Study questions on a nanobody and a transcriptional regulator

An arginine stands out at this site: a long, positively charged side chain in a loop at the end of a helix, with threonines and a phenylalanine close by. It belongs to the target, a transcriptional regulator from Pseudomonadota, whose sequence here may be a single domain. The binder is a nanobody, which reaches the target with its three loops, CDR1, CDR2 and CDR3. No measured affinities support the verdicts below; structures and outcomes alike are computed.

Target sequence: MKLEEAAKQLEALGNPTRLAIYRILIRHGKDGCPVGEIRKKLDIPASTLSHHIGKLVNAGLITQERDSRSLFCKADLTNMDTLMTFLARNCCAEESCFQIAS
Starting nanobody: QVQLAESGGGLVQAGGSLRLSCAASGRTFGFAIWGWFRQAPGKERDFVAGILNFFGDTYYADSVKGRFTITRDNYKNTLYLQMDSLKPEDTAVYYCKGEELSEYSPKKEDVWGQGTLVTVSS

Predicted structure:
């Protein structure tokens, strides 16, 4: 994952509806969640949901696939784990690195 | 840079158990995925098991699912592979692999250990 791709993923999550979609999918893990179930949980129009799912797919945060008669969305756990690991690692490694005597 | 060192390989009878260890040393900025691969004679390296860093979710090859368990100890910076119900088909050199991230970028680079031989006799 390039730094620019990581920035695009964060930008796509910078929306309350897309955050909520992502939180639903993260709870379902590898199994994913049917689009109809996402729509019910969020109580939003189907066209609105389709728009936001498209933005999350284009950013590489989720995938969409058809299983028989159902359309499923899944969070990309490996990409998100990479992003979270990158953001959170080495906290405070430079803490107290600069001190100036008065 | 980070270095990986495997240990725990050896000769074991079919049905037996072994526990492999992979110690990480040196400077690391964190592995996104840390896992085990194996290479049987004359074959490519095949995935065995992996663990995600942040979520902790585990993945297994179908051939080892239910028999092998991957774990990590963050205090010791060590990855483990518990191998139970071993079969002759599990005979291979087992390699530890980490997908290390760069300091200022989520770019990944593969880090491999030297390998440890596991021989399962019938």
């Amino acid at each position: 994952m390039k730094l620019e791709e990581a920035a695009k993923q964060l930008e796509a999550l910078g929306n309350p509806t897309r955050l909520a979609i992502y939180r639903i999918l993260i709870r379902h893990g590898k199994d994913g969640c049917p689009v109809g179930e996402i729509r019910k949980k969020l109580d939003i129009p189907a066209s609105t949901l389709s728009h936001h799912i498209g933005k999350l797919v284009n950013a590489g945060l989720i995938t969409q696939e058809r299983d028989s008669r159902s359309l499923f969305c899944k969070a990309d756990l490996t990409n998100m784990d990479t992003l979270m690991t990158f953001l959170a690692r080495n906290c405070c490694a430079e803490e107290s690195c600069f001190q100036i005597a008065s | 840079q980070v270095q990986l060192a495997e240990s725990g390989g050896g000769l074991v009878q079919a049905g037996g158990s072994l526990r492999l260890s992979c110690a990480a040393s040196g400077r690391t900025f964190g592995f996104a995925i840390w896992g085990w691969f194996r290479q049987a004679p004359g074959k490519e390296r095949d995935f065995v098991a992996g663990i995600l860093n942040f979520f902790g979710d585990t993945y297994y090859a179908d051939s080892v699912k239910g028999r092998f368990t991957i774990t990590r100890d963050n205090y010791k910076n060590t990855l483990y592979l518990q191998m139970d119900s071993l079969k002759p088909e599990d005979t291979a050199v087992y390699y530890c692999k980490g997908e290390e991230l760069s300091e200022y970028s989520p770019k990944k680079e593969d880090v491999w250990g030297q390998g440890t031989l596991v021989t399962v006799s019938s």

The arginine is Arg89. Around it lie Thr82, Thr85, Phe86 and Asn90, with Leu77, Asp81 and Lys30 further along the site. Residues are numbered sequentially along each chain, not by an antibody scheme. The starting design is the first current lead, and each mutant is compared with the lead of its moment.

1. Q: A mutant carries two CDR2 replacements, p.Phe54Tyr and p.Thr58Ile. How does it compare with the current lead?
A: It scores below the lead, which stays unchanged. In the lead, Phe54 lies against the target's Asp81 and Met84 and its backbone hydrogen-bonds to Asp81, while the backbone of Thr58 hydrogen-bonds to Lys30. The mutant's model is too uncertain to show what replaces these contacts. Tyrosine adds a hydroxyl and isoleucine removes one, but this pair cannot say which matters.

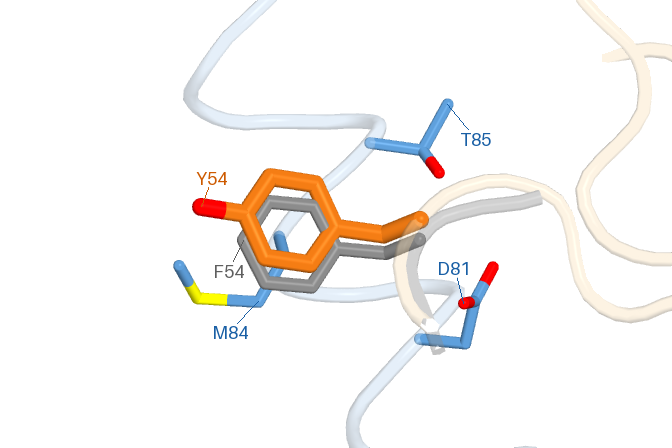
Close-up of p.Phe54Tyr near the target's Asp81, Met84 and Thr85, with the old side chain gray, the new one orange and target residues blue. The close-ups each come from a single predicted structure, whose polar contacts are dashed; the description keeps to bonds found in a majority of the models.

2. Q: In CDR3, p.Leu101Phe and p.Ser102Asn are made together. What is predicted?
A: The mutant underperforms the lead in silico, and neither replacement is kept. Leu101 nestles against the target's Thr82, Thr85 and Phe86, and the backbones of both binder residues hydrogen-bond to Arg89. No reliable new placement is available. The larger phenylalanine ring may be hard to fit, though asparagine could equally be at fault.

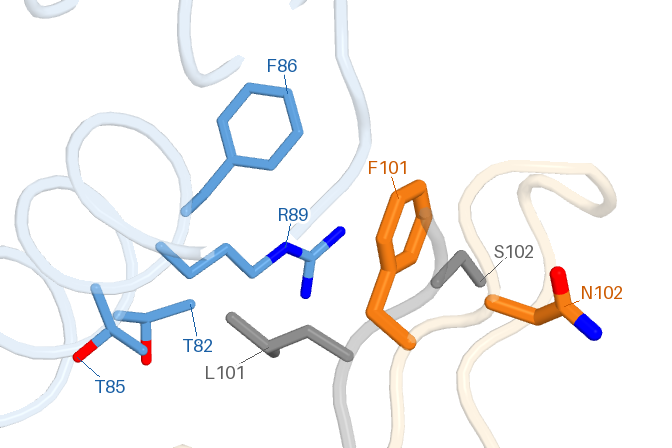
Close-up of p.Leu101Phe and p.Ser102Asn, laid onto the earlier design's pose, with the target's Thr82, Thr85, Phe86 and Arg89.

3. Q: What does p.Phe31Ile, in CDR1, do?
A: It is predicted to impair binding, so the lead keeps Phe31. That phenylalanine only grazes the target's Thr85, and the mutant's own contacts cannot be read with confidence. The replacement trades an aromatic ring for a smaller aliphatic chain, but so slight a contact does not explain the result.

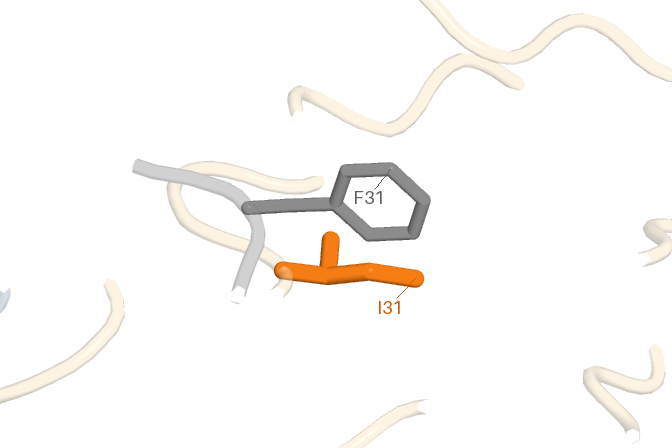
Close-up of p.Phe31Ile, with no target residue close enough to be drawn.

4. Q: Here p.Thr58Ile, in CDR2, is tried alone. Does it help?
A: No; it is predicted to be deleterious and is dropped. Thr58 meets the target through a hydrogen bond from its backbone to Lys30, and the model of the mutant leaves the fate of that bond open. Isoleucine could in principle make the same backbone bond, so the contacts do not explain the loss. The paired mutant's poor showing may therefore owe something to this position.

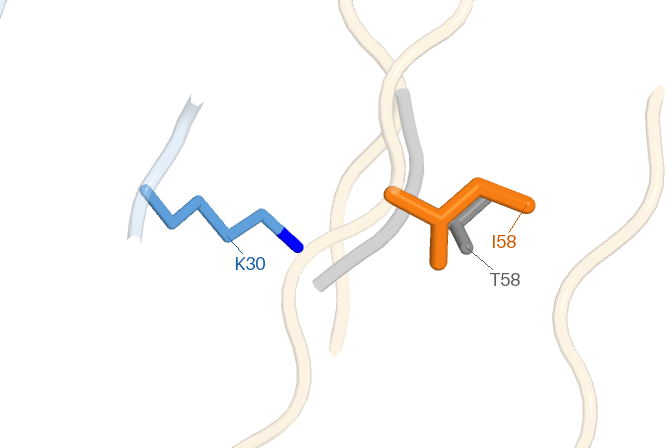
Close-up of p.Thr58Ile beside the target's Lys30.

5. Q: The same CDR2 position now receives a large aromatic residue, p.Thr58Trp. What follows?
A: This mutant also scores below the current lead, which is retained. The contact at stake is again the backbone hydrogen bond to the target's Lys30, and again the new arrangement is unclear. Tryptophan and isoleucine are both bulkier than threonine and lack its hydroxyl, so size or lost polarity may be the trouble.

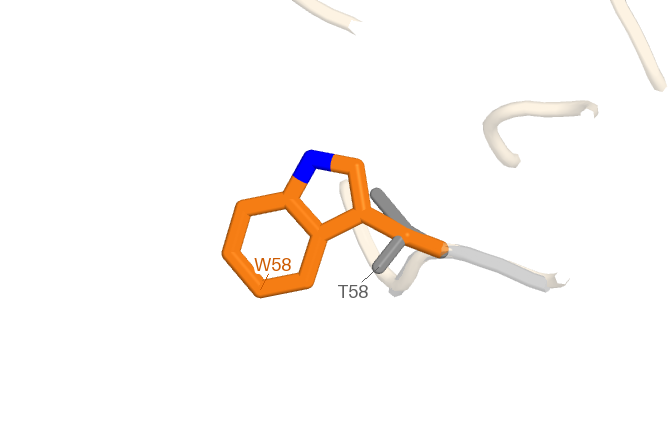
Close-up of p.Thr58Trp, laid onto the earlier design's pose, with no target residue close enough to be drawn.

6. Q: How does the small change p.Ser102Thr, in CDR3, fare?
A: It is expected to reduce affinity, and Ser102 stays. Serine's link to the target is a backbone hydrogen bond to Arg89; the mutant's version cannot be resolved. Threonine keeps the hydroxyl and adds only a methyl group, so nothing in the contacts accounts for the drop.

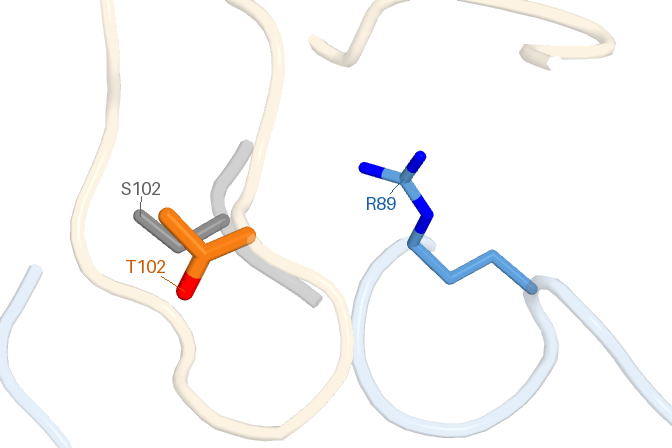
Close-up of p.Ser102Thr beside the target's Arg89.

7. Q: What happens when CDR2 takes p.Leu52Gln?
A: The mutant is predicted to bind less well than the lead, and the replacement is discarded. Leu52 rests on the target's Leu77 and Asp81. Where glutamine would settle is uncertain, but a likely reason is polarity: its amide is a poorer partner than leucine for the greasy side chain of Leu77.

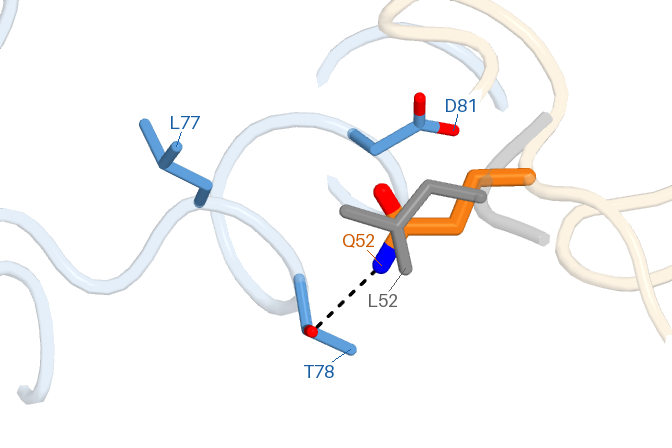
Close-up of p.Leu52Gln near the target's Leu77, Thr78 and Asp81.

8. Q: In CDR3, p.Leu101Gly strips away a side chain. With what effect?
A: It underperforms in silico, leaving the lead as it was. Leucine fills space against the target's Thr82, Thr85 and Phe86, besides its backbone hydrogen bond to Arg89. Glycine has no side chain to offer these neighbours, which probably costs packing, although the mutant's pose is not dependable.

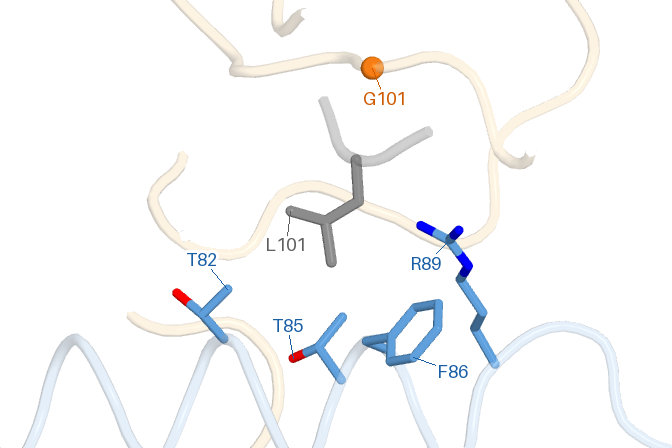
Close-up of p.Leu101Gly, laid onto the earlier design's pose, with the target's Thr82, Thr85, Phe86 and Arg89.

9. Q: One mutant joins p.Phe55Trp in CDR2 to p.Glu103Leu in CDR3. What is its standing?
A: It is predicted to impair binding, and neither replacement goes forward. Phe55 sits among the target's Ile26, Leu77, Met80 and Asp81, with a backbone hydrogen bond to Asp81; Glu103 has a backbone hydrogen bond to Arg89. The new contacts are unresolved. Tryptophan is larger than phenylalanine, and leucine gives up a negative charge near Arg89; either could hurt, and the pair does not separate them.

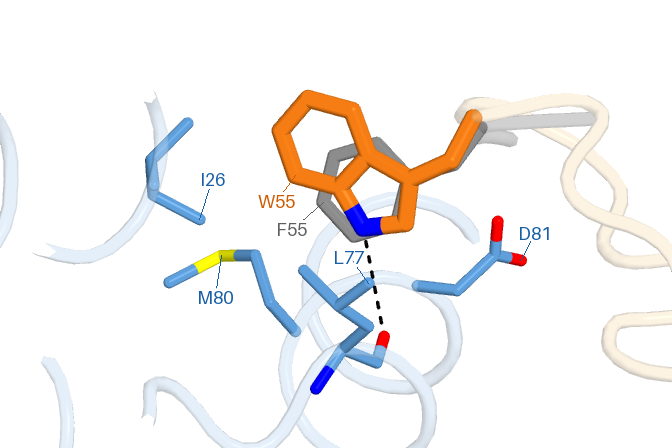
Close-up of p.Phe55Trp near the target's Ile26, Leu77, Met80 and Asp81.

10. Q: Arg89 is positive, so what does an acid nearby do, as p.Leu101Glu in CDR3?
A: It scores below the lead and is not adopted. The leucine it displaces lies against the target's Thr82, Thr85 and Phe86. The model does not fix glutamate's position with any certainty. One plausible reason is that a charged side chain suits the neighbourhood of Phe86 poorly, whatever Arg89 might offer.

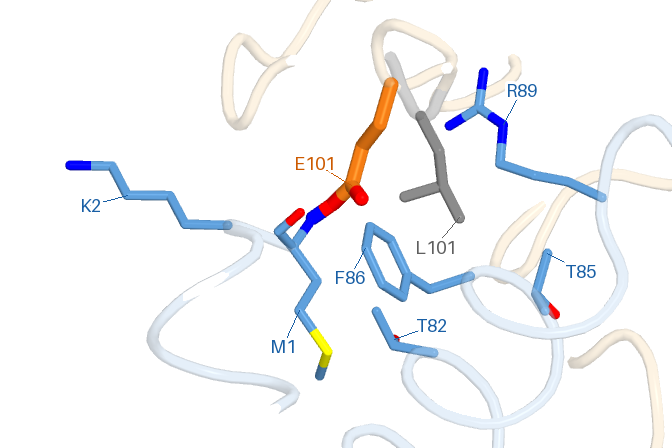
Close-up of p.Leu101Glu near the target's Met1, Lys2, Thr82, Thr85, Phe86 and Arg89.

11. Q: Next come p.Asp57Val in CDR2 and p.Glu103Asp in CDR3, together. What is the verdict?
A: The mutant is predicted to improve binding and becomes the current lead, carrying both replacements. Asp57 had a salt bridge with the target's Lys30; Val57 merely lies against that lysine. Glu103 had a backbone hydrogen bond to Arg89, whereas Asp103 forms a salt bridge with Arg89 and a hydrogen bond to Asn90. Elsewhere, the binder's Ala32 loses touch with Thr82, and its Arg27 comes near Arg89, like charge facing like. The new acid contacts may outweigh the lost bridge, but the two replacements are never tested apart.

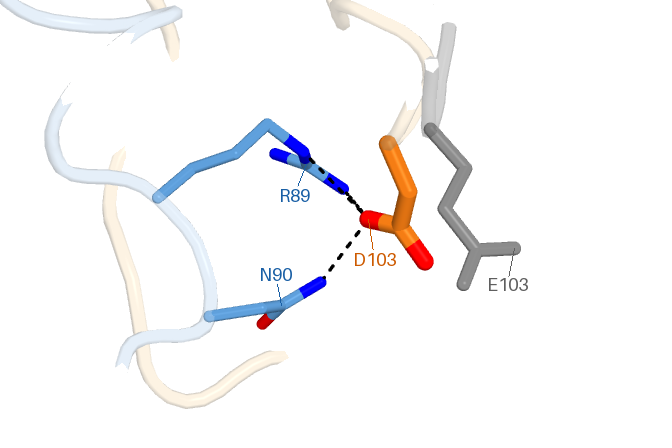
Close-up of p.Glu103Asp near the target's Arg89 and Asn90.

12. Q: On this new lead, p.Ser102Thr is tried again in CDR3. Does the setting matter?
A: This time it is predicted to be neutral, and the lead keeps serine. Both residues have only marginal contact with the target's Phe86 and Arg89, which fits the lack of change. The binder's Arg27 also moves out of Arg89's vicinity, with no visible benefit to the ranking.

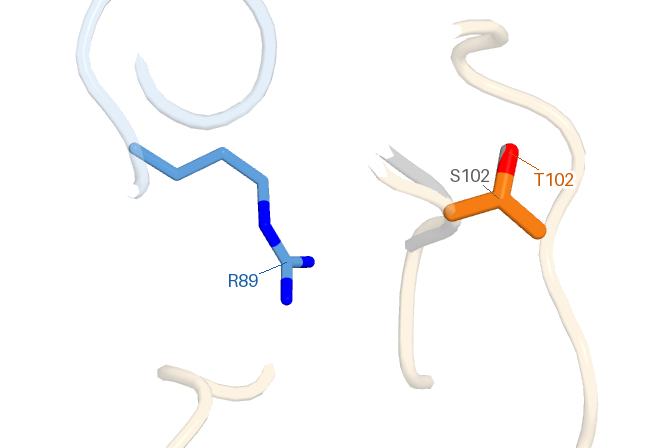
Close-up of p.Ser102Thr beside the target's Arg89.

13. Q: What does p.Phe29Asp do in CDR1?
A: It outperforms the lead in silico and is carried forward. Phe29 lay against the target's Arg89; Asp29 is modelled only in loose contact with Thr85, Arg89 and Asn90. The binder's Arg27 no longer crowds Arg89. A negative charge near that arginine is probably favourable, even without a firm bond in this model.

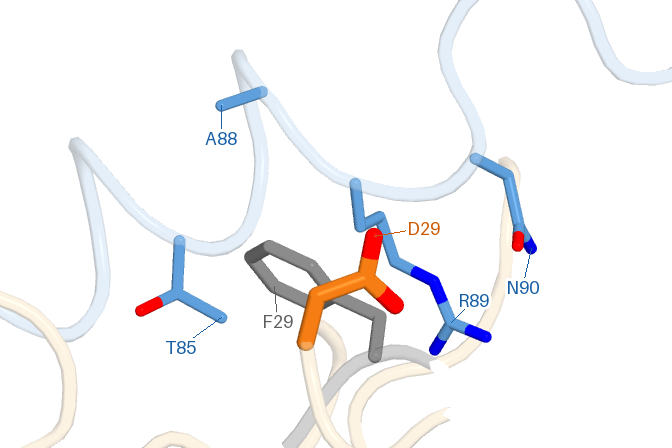
Close-up of p.Phe29Asp near the target's Thr85, Ala88, Arg89 and Asn90.

14. Q: Does adding a hydroxyl in CDR1, p.Ala32Ser, change anything?
A: Hardly: the mutant ranks level with the lead, which keeps alanine. Both side chains lie against the target's Thr82 and Thr85, and serine gains no hydrogen bond in the model. Two small residues making the same contacts would be expected to behave alike.

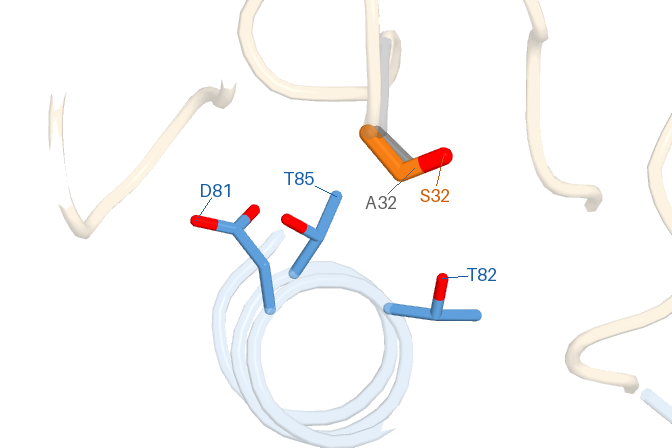
Close-up of p.Ala32Ser near the target's Asp81, Thr82 and Thr85.

15. Q: What if CDR3 takes a much larger residue, p.Pro106Trp?
A: The mutant scores far below the current lead, which remains in place. Pro106 fits against the target's Met1, Lys2, Leu3 and Phe86. Trp106 keeps the last three and reaches Ala6, but leaves Met1. Nearby, Lys107 loses its backbone-to-backbone hydrogen bond with Met1, and Val57 parts from Leu77. Tryptophan's bulk probably disturbs more than its extra contact repays.

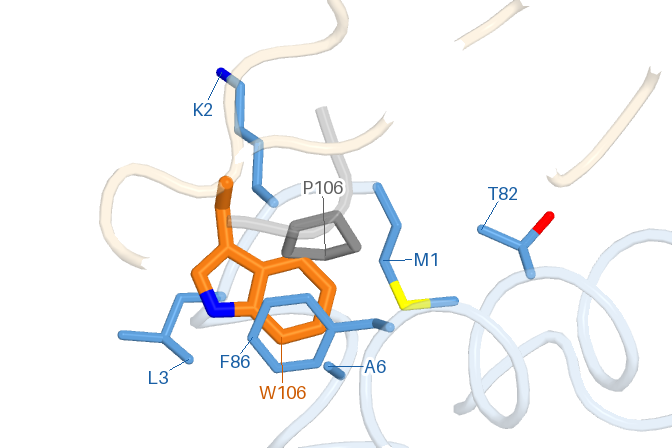
Close-up of p.Pro106Trp near the target's Met1, Lys2, Leu3, Ala6, Thr82 and Phe86.

16. Q: How does p.Leu101Val, a modest trim in CDR3, turn out?
A: It is expected to enhance affinity, and valine enters the lead. Like leucine, Val101 touches the target's Thr85 and Phe86 and keeps the backbone hydrogen bond to Arg89. It gives up Thr82 but now also lies against Arg89, while Val57 loses Leu77. A compact, nonpolar side chain seems to suit this spot.

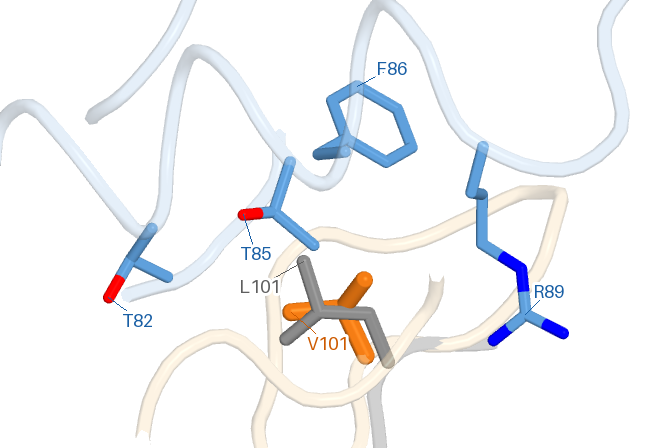
Close-up of p.Leu101Val near the target's Thr82, Thr85, Phe86 and Arg89.

The last mutant is the best design overall. It combines p.Asp57Val, p.Glu103Asp, p.Phe29Asp and p.Leu101Val, and is predicted to bind far better than the start, with moderate confidence in its modelled interface.

Final nanobody: QVQLAESGGGLVQAGGSLRLSCAASGRTDGFAIWGWFRQAPGKERDFVAGILNFFGVTYYADSVKGRFTITRDNYKNTLYLQMDSLKPEDTAVYYCKGEEVSDYSPKKEDVWGQGTLVTVSS

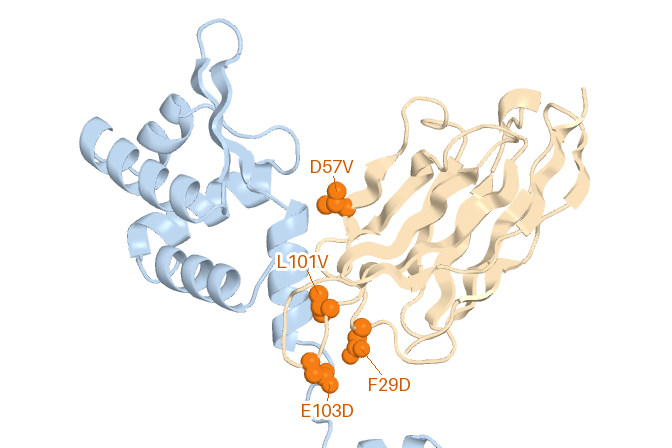
The whole final complex, target pale blue and binder pale orange, with the side chains that differ from the start as orange spheres.

What does this target want from a binder? Around Arg89, the predictions favor acids at the edge: Asp29, tested alone, and Asp103, tested only alongside Val57. In the final model both contact Arg89 and Asn90, and the binder's Glu100 adds a salt bridge to Arg89. Position 101, beside Phe86, favors a compact nonpolar residue: valine ranks above leucine, while glycine and glutamate fall below it, as does phenylalanine when paired with Asn102.

In CDR2, Leu52 and Phe55 cover the greasy patch around Leu77. Glutamine at 52 is disfavored; tryptophan at 55 remains unresolved because it came with another change. Thr58 is best left alone, and so, less explicably, is Phe31. Pro106 should stay compact. Position 32 tolerates alanine or serine, while threonine at 102 depends on its setting. The patterns to avoid are added bulk at 58 and 106, and polar or charged groups where the target offers nonpolar surface.